Single substitutions in an antibody Fv modelled against an HxlR-type helix-turn-helix protein

A phenylalanine at the end of a helix marked the site examined here, on an HTH hxlR-type domain-containing protein from Actinomycetes. The site also included the following loop and a helical surface where small nonpolar residues lay among charged ones. All structures were predicted, and every effect reported was computed from the modelled interface rather than measured.

Target sequence: MSQDSGPTNLGGPRVCPIADALTVVGERWSLLVLRELDFGVHRFSDIQVNTGAPRETLALRLKRLEDAGLIERRQYSARPPRAEYHLTESGRDIAPVLAALRRWGERHVAPVG

Starting Fv: VH: QVQLQESGPGLVAPSQSLSITCTVSGFSLTEYQVNWVRQPPGKGLEWLGMIRVNGNTNYNSALKSRLSISKDNSKSQVFLKMNSLHTDDTARYYCARDLGIGLDYWGQGTTLTVSS VL: DIVLTQSPASLSASVGETVTITCRASGNVRNFLAWYQQKQGKSPQLLVYYASFLEDGVPSRFSGSGSGTQYSLKINSLQPDDFGSYYCQHNIDYPATFGGGTKLEIK

Binder residues are labelled HC (heavy chain) or LC (light chain) and numbered sequentially along each chain; unlabelled residues belong to the target. Each variant was compared with the parent, the best design up to that point.

Substituting I with W at HC position 101, in CDR-H3, lowered computed binding. The isoleucine had rested against A95, P96 and A99, whereas the variant could not be placed with confidence. The indole was probably too bulky for this patch.

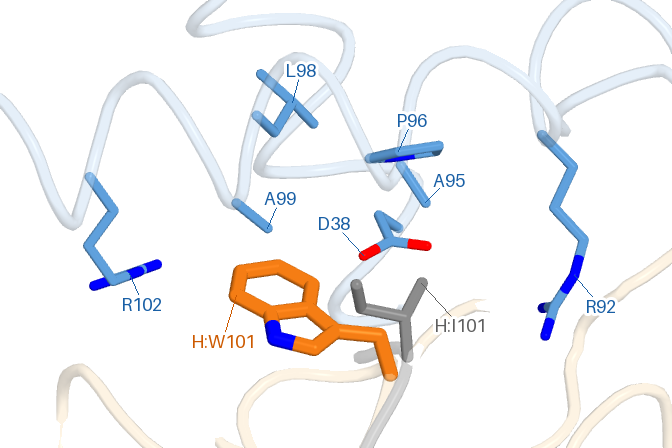
HC I to W at position 101 near A95, P96 and A99, with the old side chain gray, the new one orange and target residues blue. Here and below, any dashes link polar atoms that lie close in one sampled model; the text follows the consensus of the predictions, so the two can differ.

With E to I at HC position 31, in CDR-H1, predicted affinity rose. The glutamate had only grazed F39 and R102; the isoleucine hydrogen-bonded to R102 through its backbone, although HC R97 lost its salt bridge to E106. The branched side chain may have helped indirectly, by positioning the loop. This variant became the parent.

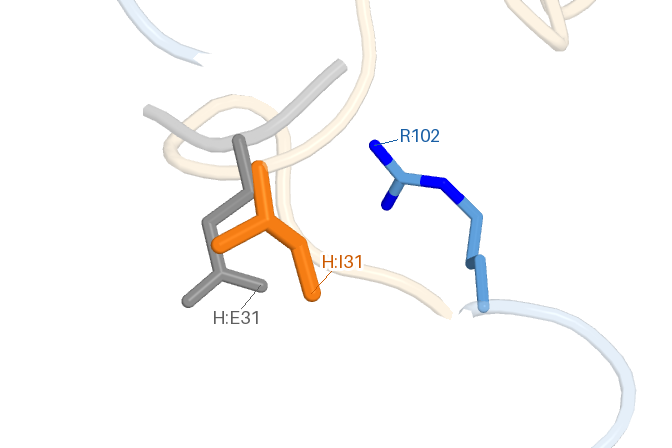
HC E to I at position 31, beside R102.

The variant with I to Q at the same HC position ranked lower. The backbone bond to R102 disappeared, leaving only marginal contact with F39 and R102, and LC F53 came away from P96. Glutamine thus resembled the original glutamate, suggesting that a long polar side chain suited this spot poorly whether charged or not.

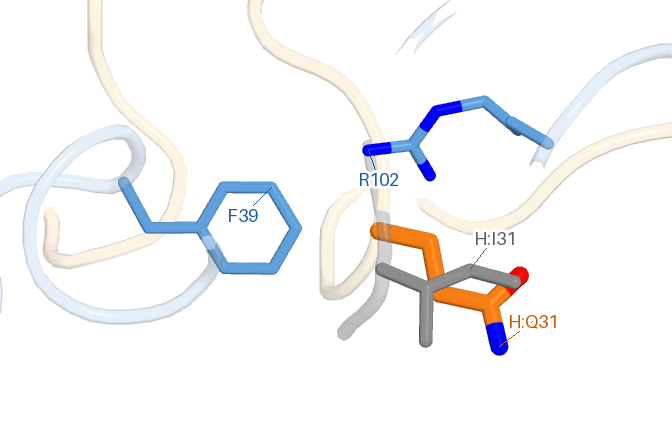
HC I to Q at position 31, with F39 and R102.

R to Y at LC position 30, in CDR-L1, sent computed binding sharply down. The arginine had packed against E89, hydrogen-bonded to its backbone and formed salt bridges with E89 and D93. Tyrosine had no positive charge to offer these acids, and the model found no reliable arrangement for the complex.

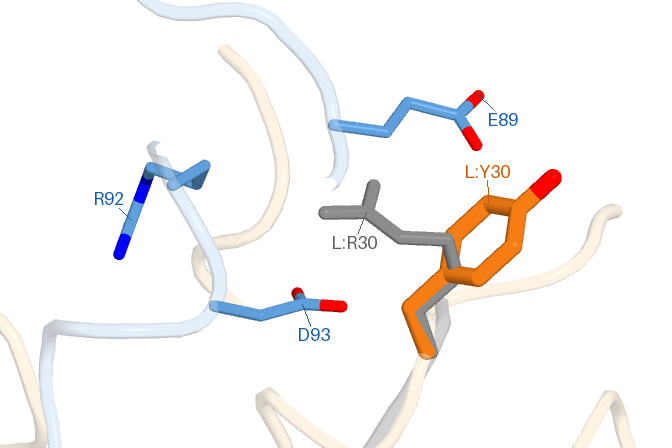
HC-paired light chain with R to Y at position 30, laid onto the parent's pose beside E89, R92 and D93.

Predicted affinity fell with F to R at LC position 32, also in CDR-L1. The ring had lain against R92 and D93. The arginine still packed on R92 and hydrogen-bonded to its backbone, but brought like charges together, a probable penalty. LC Y50 gained a hydrogen bond to D93, while LC R30 lost its bond to the E89 backbone and LC N91 its bond to R92.

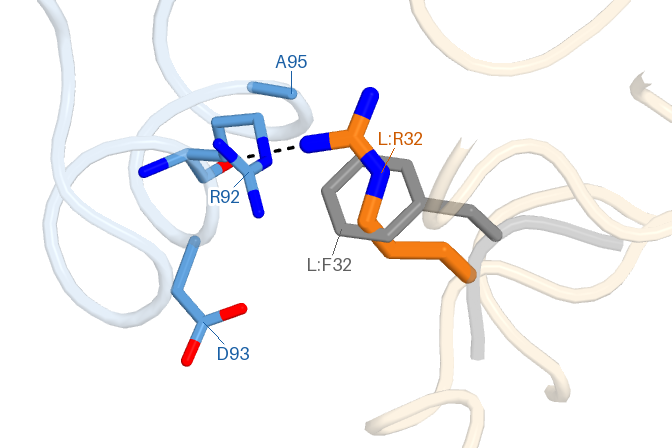
LC F to R at position 32, with R92, D93 and A95.

N to G at HC position 54, in CDR-H2, made the Fv more likely to bind, by the model. The asparagine had touched G40 and hydrogen-bonded to its backbone; the glycine instead made a main-chain hydrogen bond with the backbone of F39. Glycine's small size and flexibility plausibly let the loop settle against the helix end. Although LC F53 lost its packing on P96, this variant became the parent.

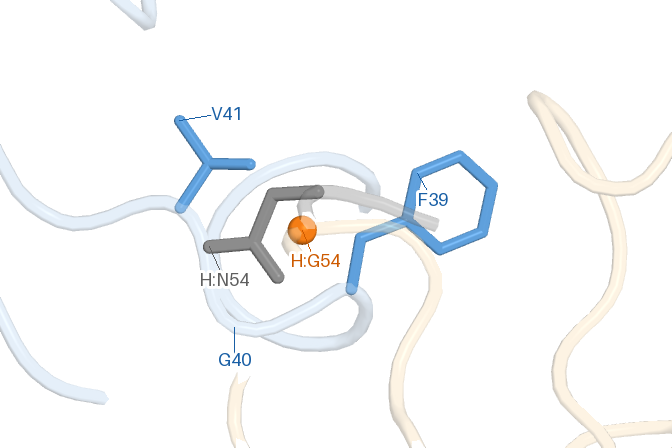
HC N to G at position 54, near F39, G40 and V41.

Y to W at HC position 32, in CDR-H1, left computed binding about level. Tryptophan kept the tyrosine's packing on R102 but not its hydrogen bond to E106, and HC R97 came near the like-charged R103. An aromatic face against the arginine appeared to matter more than that bond. The parent was retained.

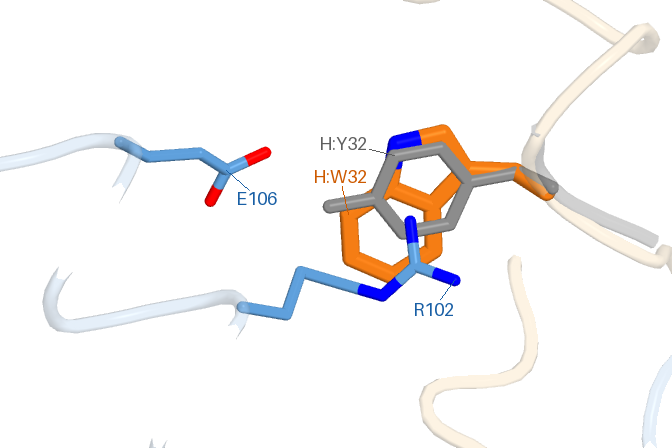
HC Y to W at position 32, with R102 and E106.

After V to G at HC position 53, in CDR-H2, the design ranked far lower. Valine had packed against F39, which glycine scarcely reached. HC I31 picked up contact with F39, and LC F53 with P96, but the backbone bonds of HC I31 and HC G54 were lost, as was the packing of HC I101 on P96. The valine therefore seemed to help seat the heavy chain as a whole.

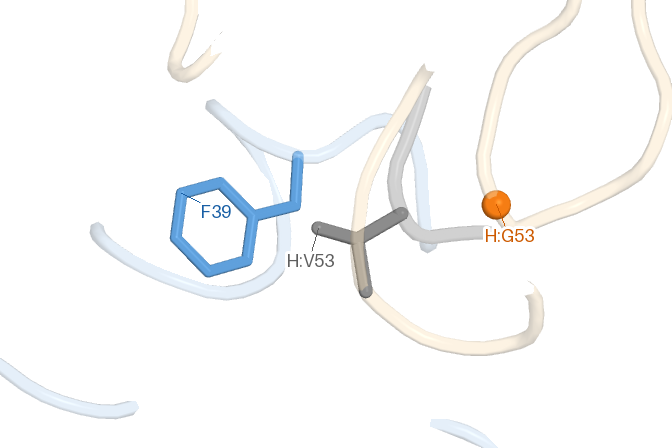
HC V to G at position 53, beside F39.

F to L at LC position 53, in CDR-L2, made no appreciable difference to predicted affinity. The phenylalanine only brushed P96 in this parent, and the leucine had no lasting contact, so there was apparently little to lose. HC R97 again approached R103. The substitution was not carried forward.

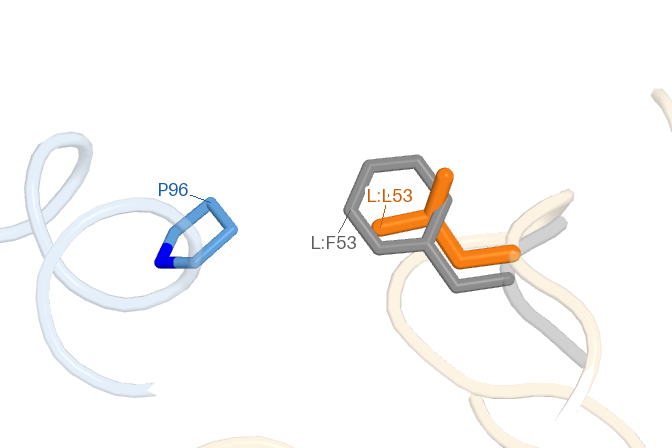
LC F to L at position 53, near P96.

Computed binding went down steeply with R to E at LC position 30. In place of the arginine's salt bridges, a negative charge now faced E89 and D93, presumably repelling them. Elsewhere, the backbone bond to R102 passed from HC I31 to HC L99.

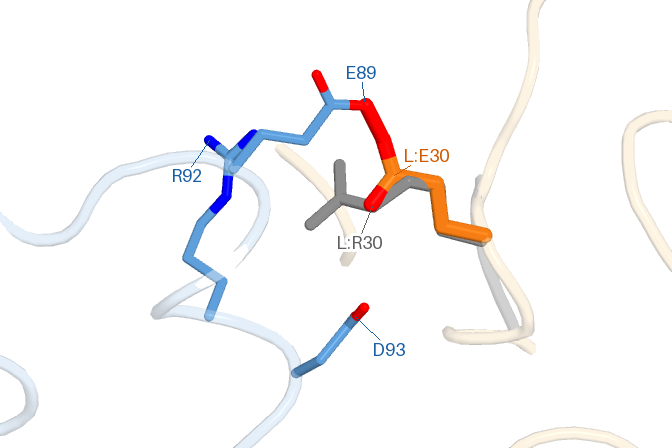
LC R to E at position 30, with E89, R92 and D93.

F to M at LC position 32 left the Fv less likely to bind, by the model. Phenylalanine had covered R92, D93 and A95 in this parent; methionine made only glancing contact with R92 and A95, and HC R52 lost its hydrogen bond to the D38 backbone. Together with the arginine variant, this pointed to a preference for a broad, rigid ring over a flexible chain.

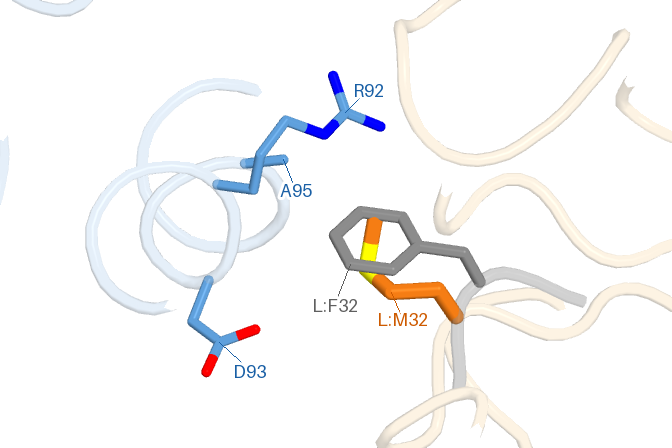
LC F to M at position 32, with R92, D93 and A95.

Y to Q at HC position 32 caused a large fall in predicted affinity. The tyrosine had engaged R102 and E106, but the variant's placement was too uncertain to assign contacts. Since tryptophan had been tolerated, loss of the aromatic ring was the likeliest cause.

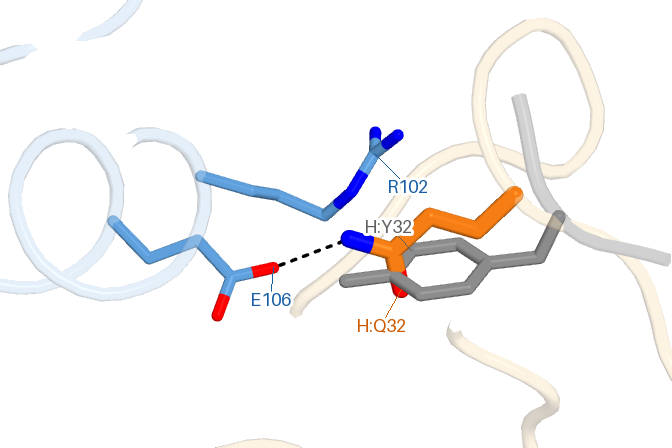
HC Y to Q at position 32, with R102 and E106.

The variant with V to Y at HC position 53 ranked far below the parent. Tyrosine kept the contact with F39, added packing on V41 and hydrogen-bonded to N50 of the target, but HC G54 lost its backbone bond with F39. Glycine at HC position 53 had broken the same bond, suggesting that valine's intermediate size held the loop at the proper distance.

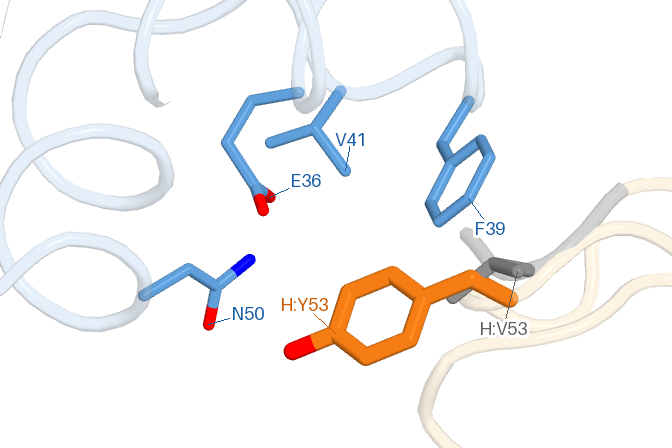
HC V to Y at position 53, with F39, V41 and N50.

With N to R at HC position 56, in CDR-H2, computed binding went down. The asparagine had lightly touched G40 and H42, while the arginine packed on H42 and formed a salt bridge with E84. These apparent gains did not explain the decline.

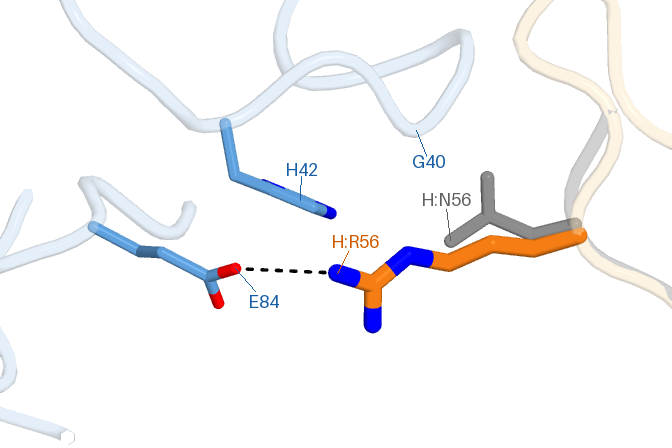
HC N to R at position 56, with G40, H42 and E84.

R to N at LC position 30 made the Fv much less likely to bind, by the model. The short, neutral amide kept none of the arginine's contacts, and LC F32 lost its packing on D93. As aromatic, acidic and neutral polar replacements had all fared poorly, the acidic pair appeared to need a long, positive side chain.

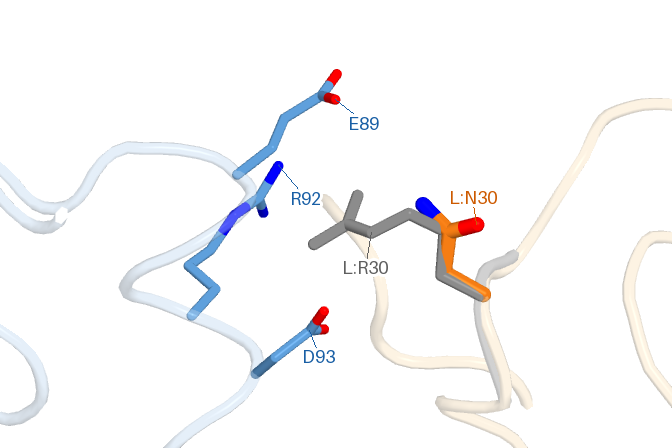
LC R to N at position 30, with E89, R92 and D93.

Predicted affinity fell after N to L at HC position 56. Leucine packed on G40, which asparagine had only skimmed, but HC R52 lost its bond to the D38 backbone and LC R30 its salt bridge with E89. Both replacements were larger than asparagine, so a compact polar residue may have suited this edge better.

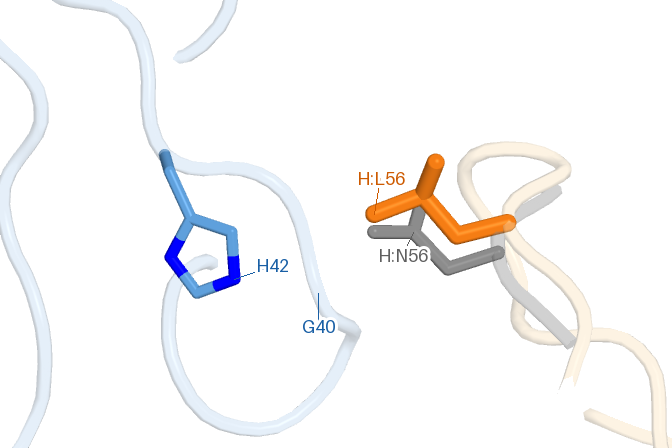
HC N to L at position 56, with G40 and H42.

L to F at HC position 99, in CDR-H3, raised computed binding. Both residues packed against A99 and R103, and LC I92 gained a backbone hydrogen bond to R92. The ring may have covered the alanine and the arginine's side chain more fully, although the unchanged partners left this uncertain. The substitution was kept.

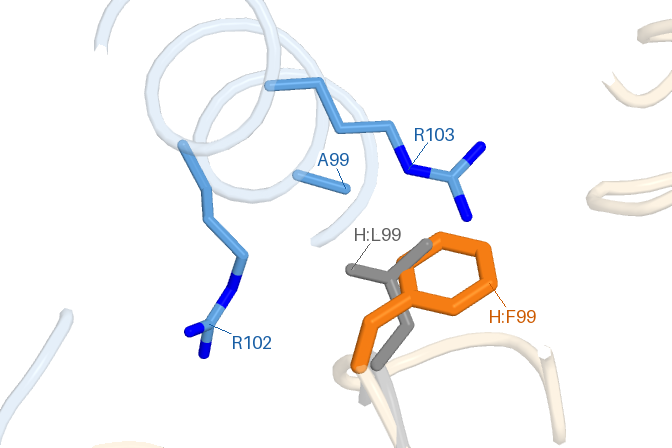
HC L to F at position 99, with A99, R102 and R103.

This last variant was the best overall and ranked far above the starting Fv, with a confidently predicted interface. It carried E to I at position 31, N to G at position 54 and L to F at position 99, all in HC.

Final Fv: VH: QVQLQESGPGLVAPSQSLSITCTVSGFSLTIYQVNWVRQPPGKGLEWLGMIRVGGNTNYNSALKSRLSISKDNSKSQVFLKMNSLHTDDTARYYCARDFGIGLDYWGQGTTLTVSS VL: DIVLTQSPASLSASVGETVTITCRASGNVRNFLAWYQQKQGKSPQLLVYYASFLEDGVPSRFSGSGSGTQYSLKINSLQPDDFGSYYCQHNIDYPATFGGGTKLEIK

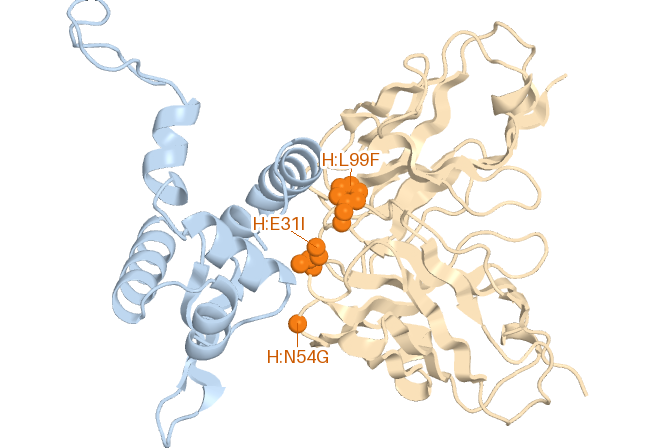
The final complex, with the target pale blue, the binder pale orange and side chains that differ from the start as orange spheres.

Overall, the predictions favored arginine at LC position 30 against E89 and D93, and aromatic rings against the target's arginines: LC F32 on R92, tyrosine or tryptophan at HC position 32 on R102, and HC F99 on R103 and A99. They favored medium-sized branched residues at HC V53, against F39, and HC I101, against A95, P96 and A99. HC I31 and HC G54 were preferred where the contact ran through the backbone, to R102 and F39 respectively. HC N56, which hydrogen-bonded to the G40 backbone in the final model, was best left compact and polar, while LC position 53 accepted leucine as readily as phenylalanine. The predictions disfavored removing the positive charge at LC position 30, placing one beside R92, replacing the ring at position 32 of either chain with a flexible side chain, enlarging HC I101, and making HC V53 much larger or smaller.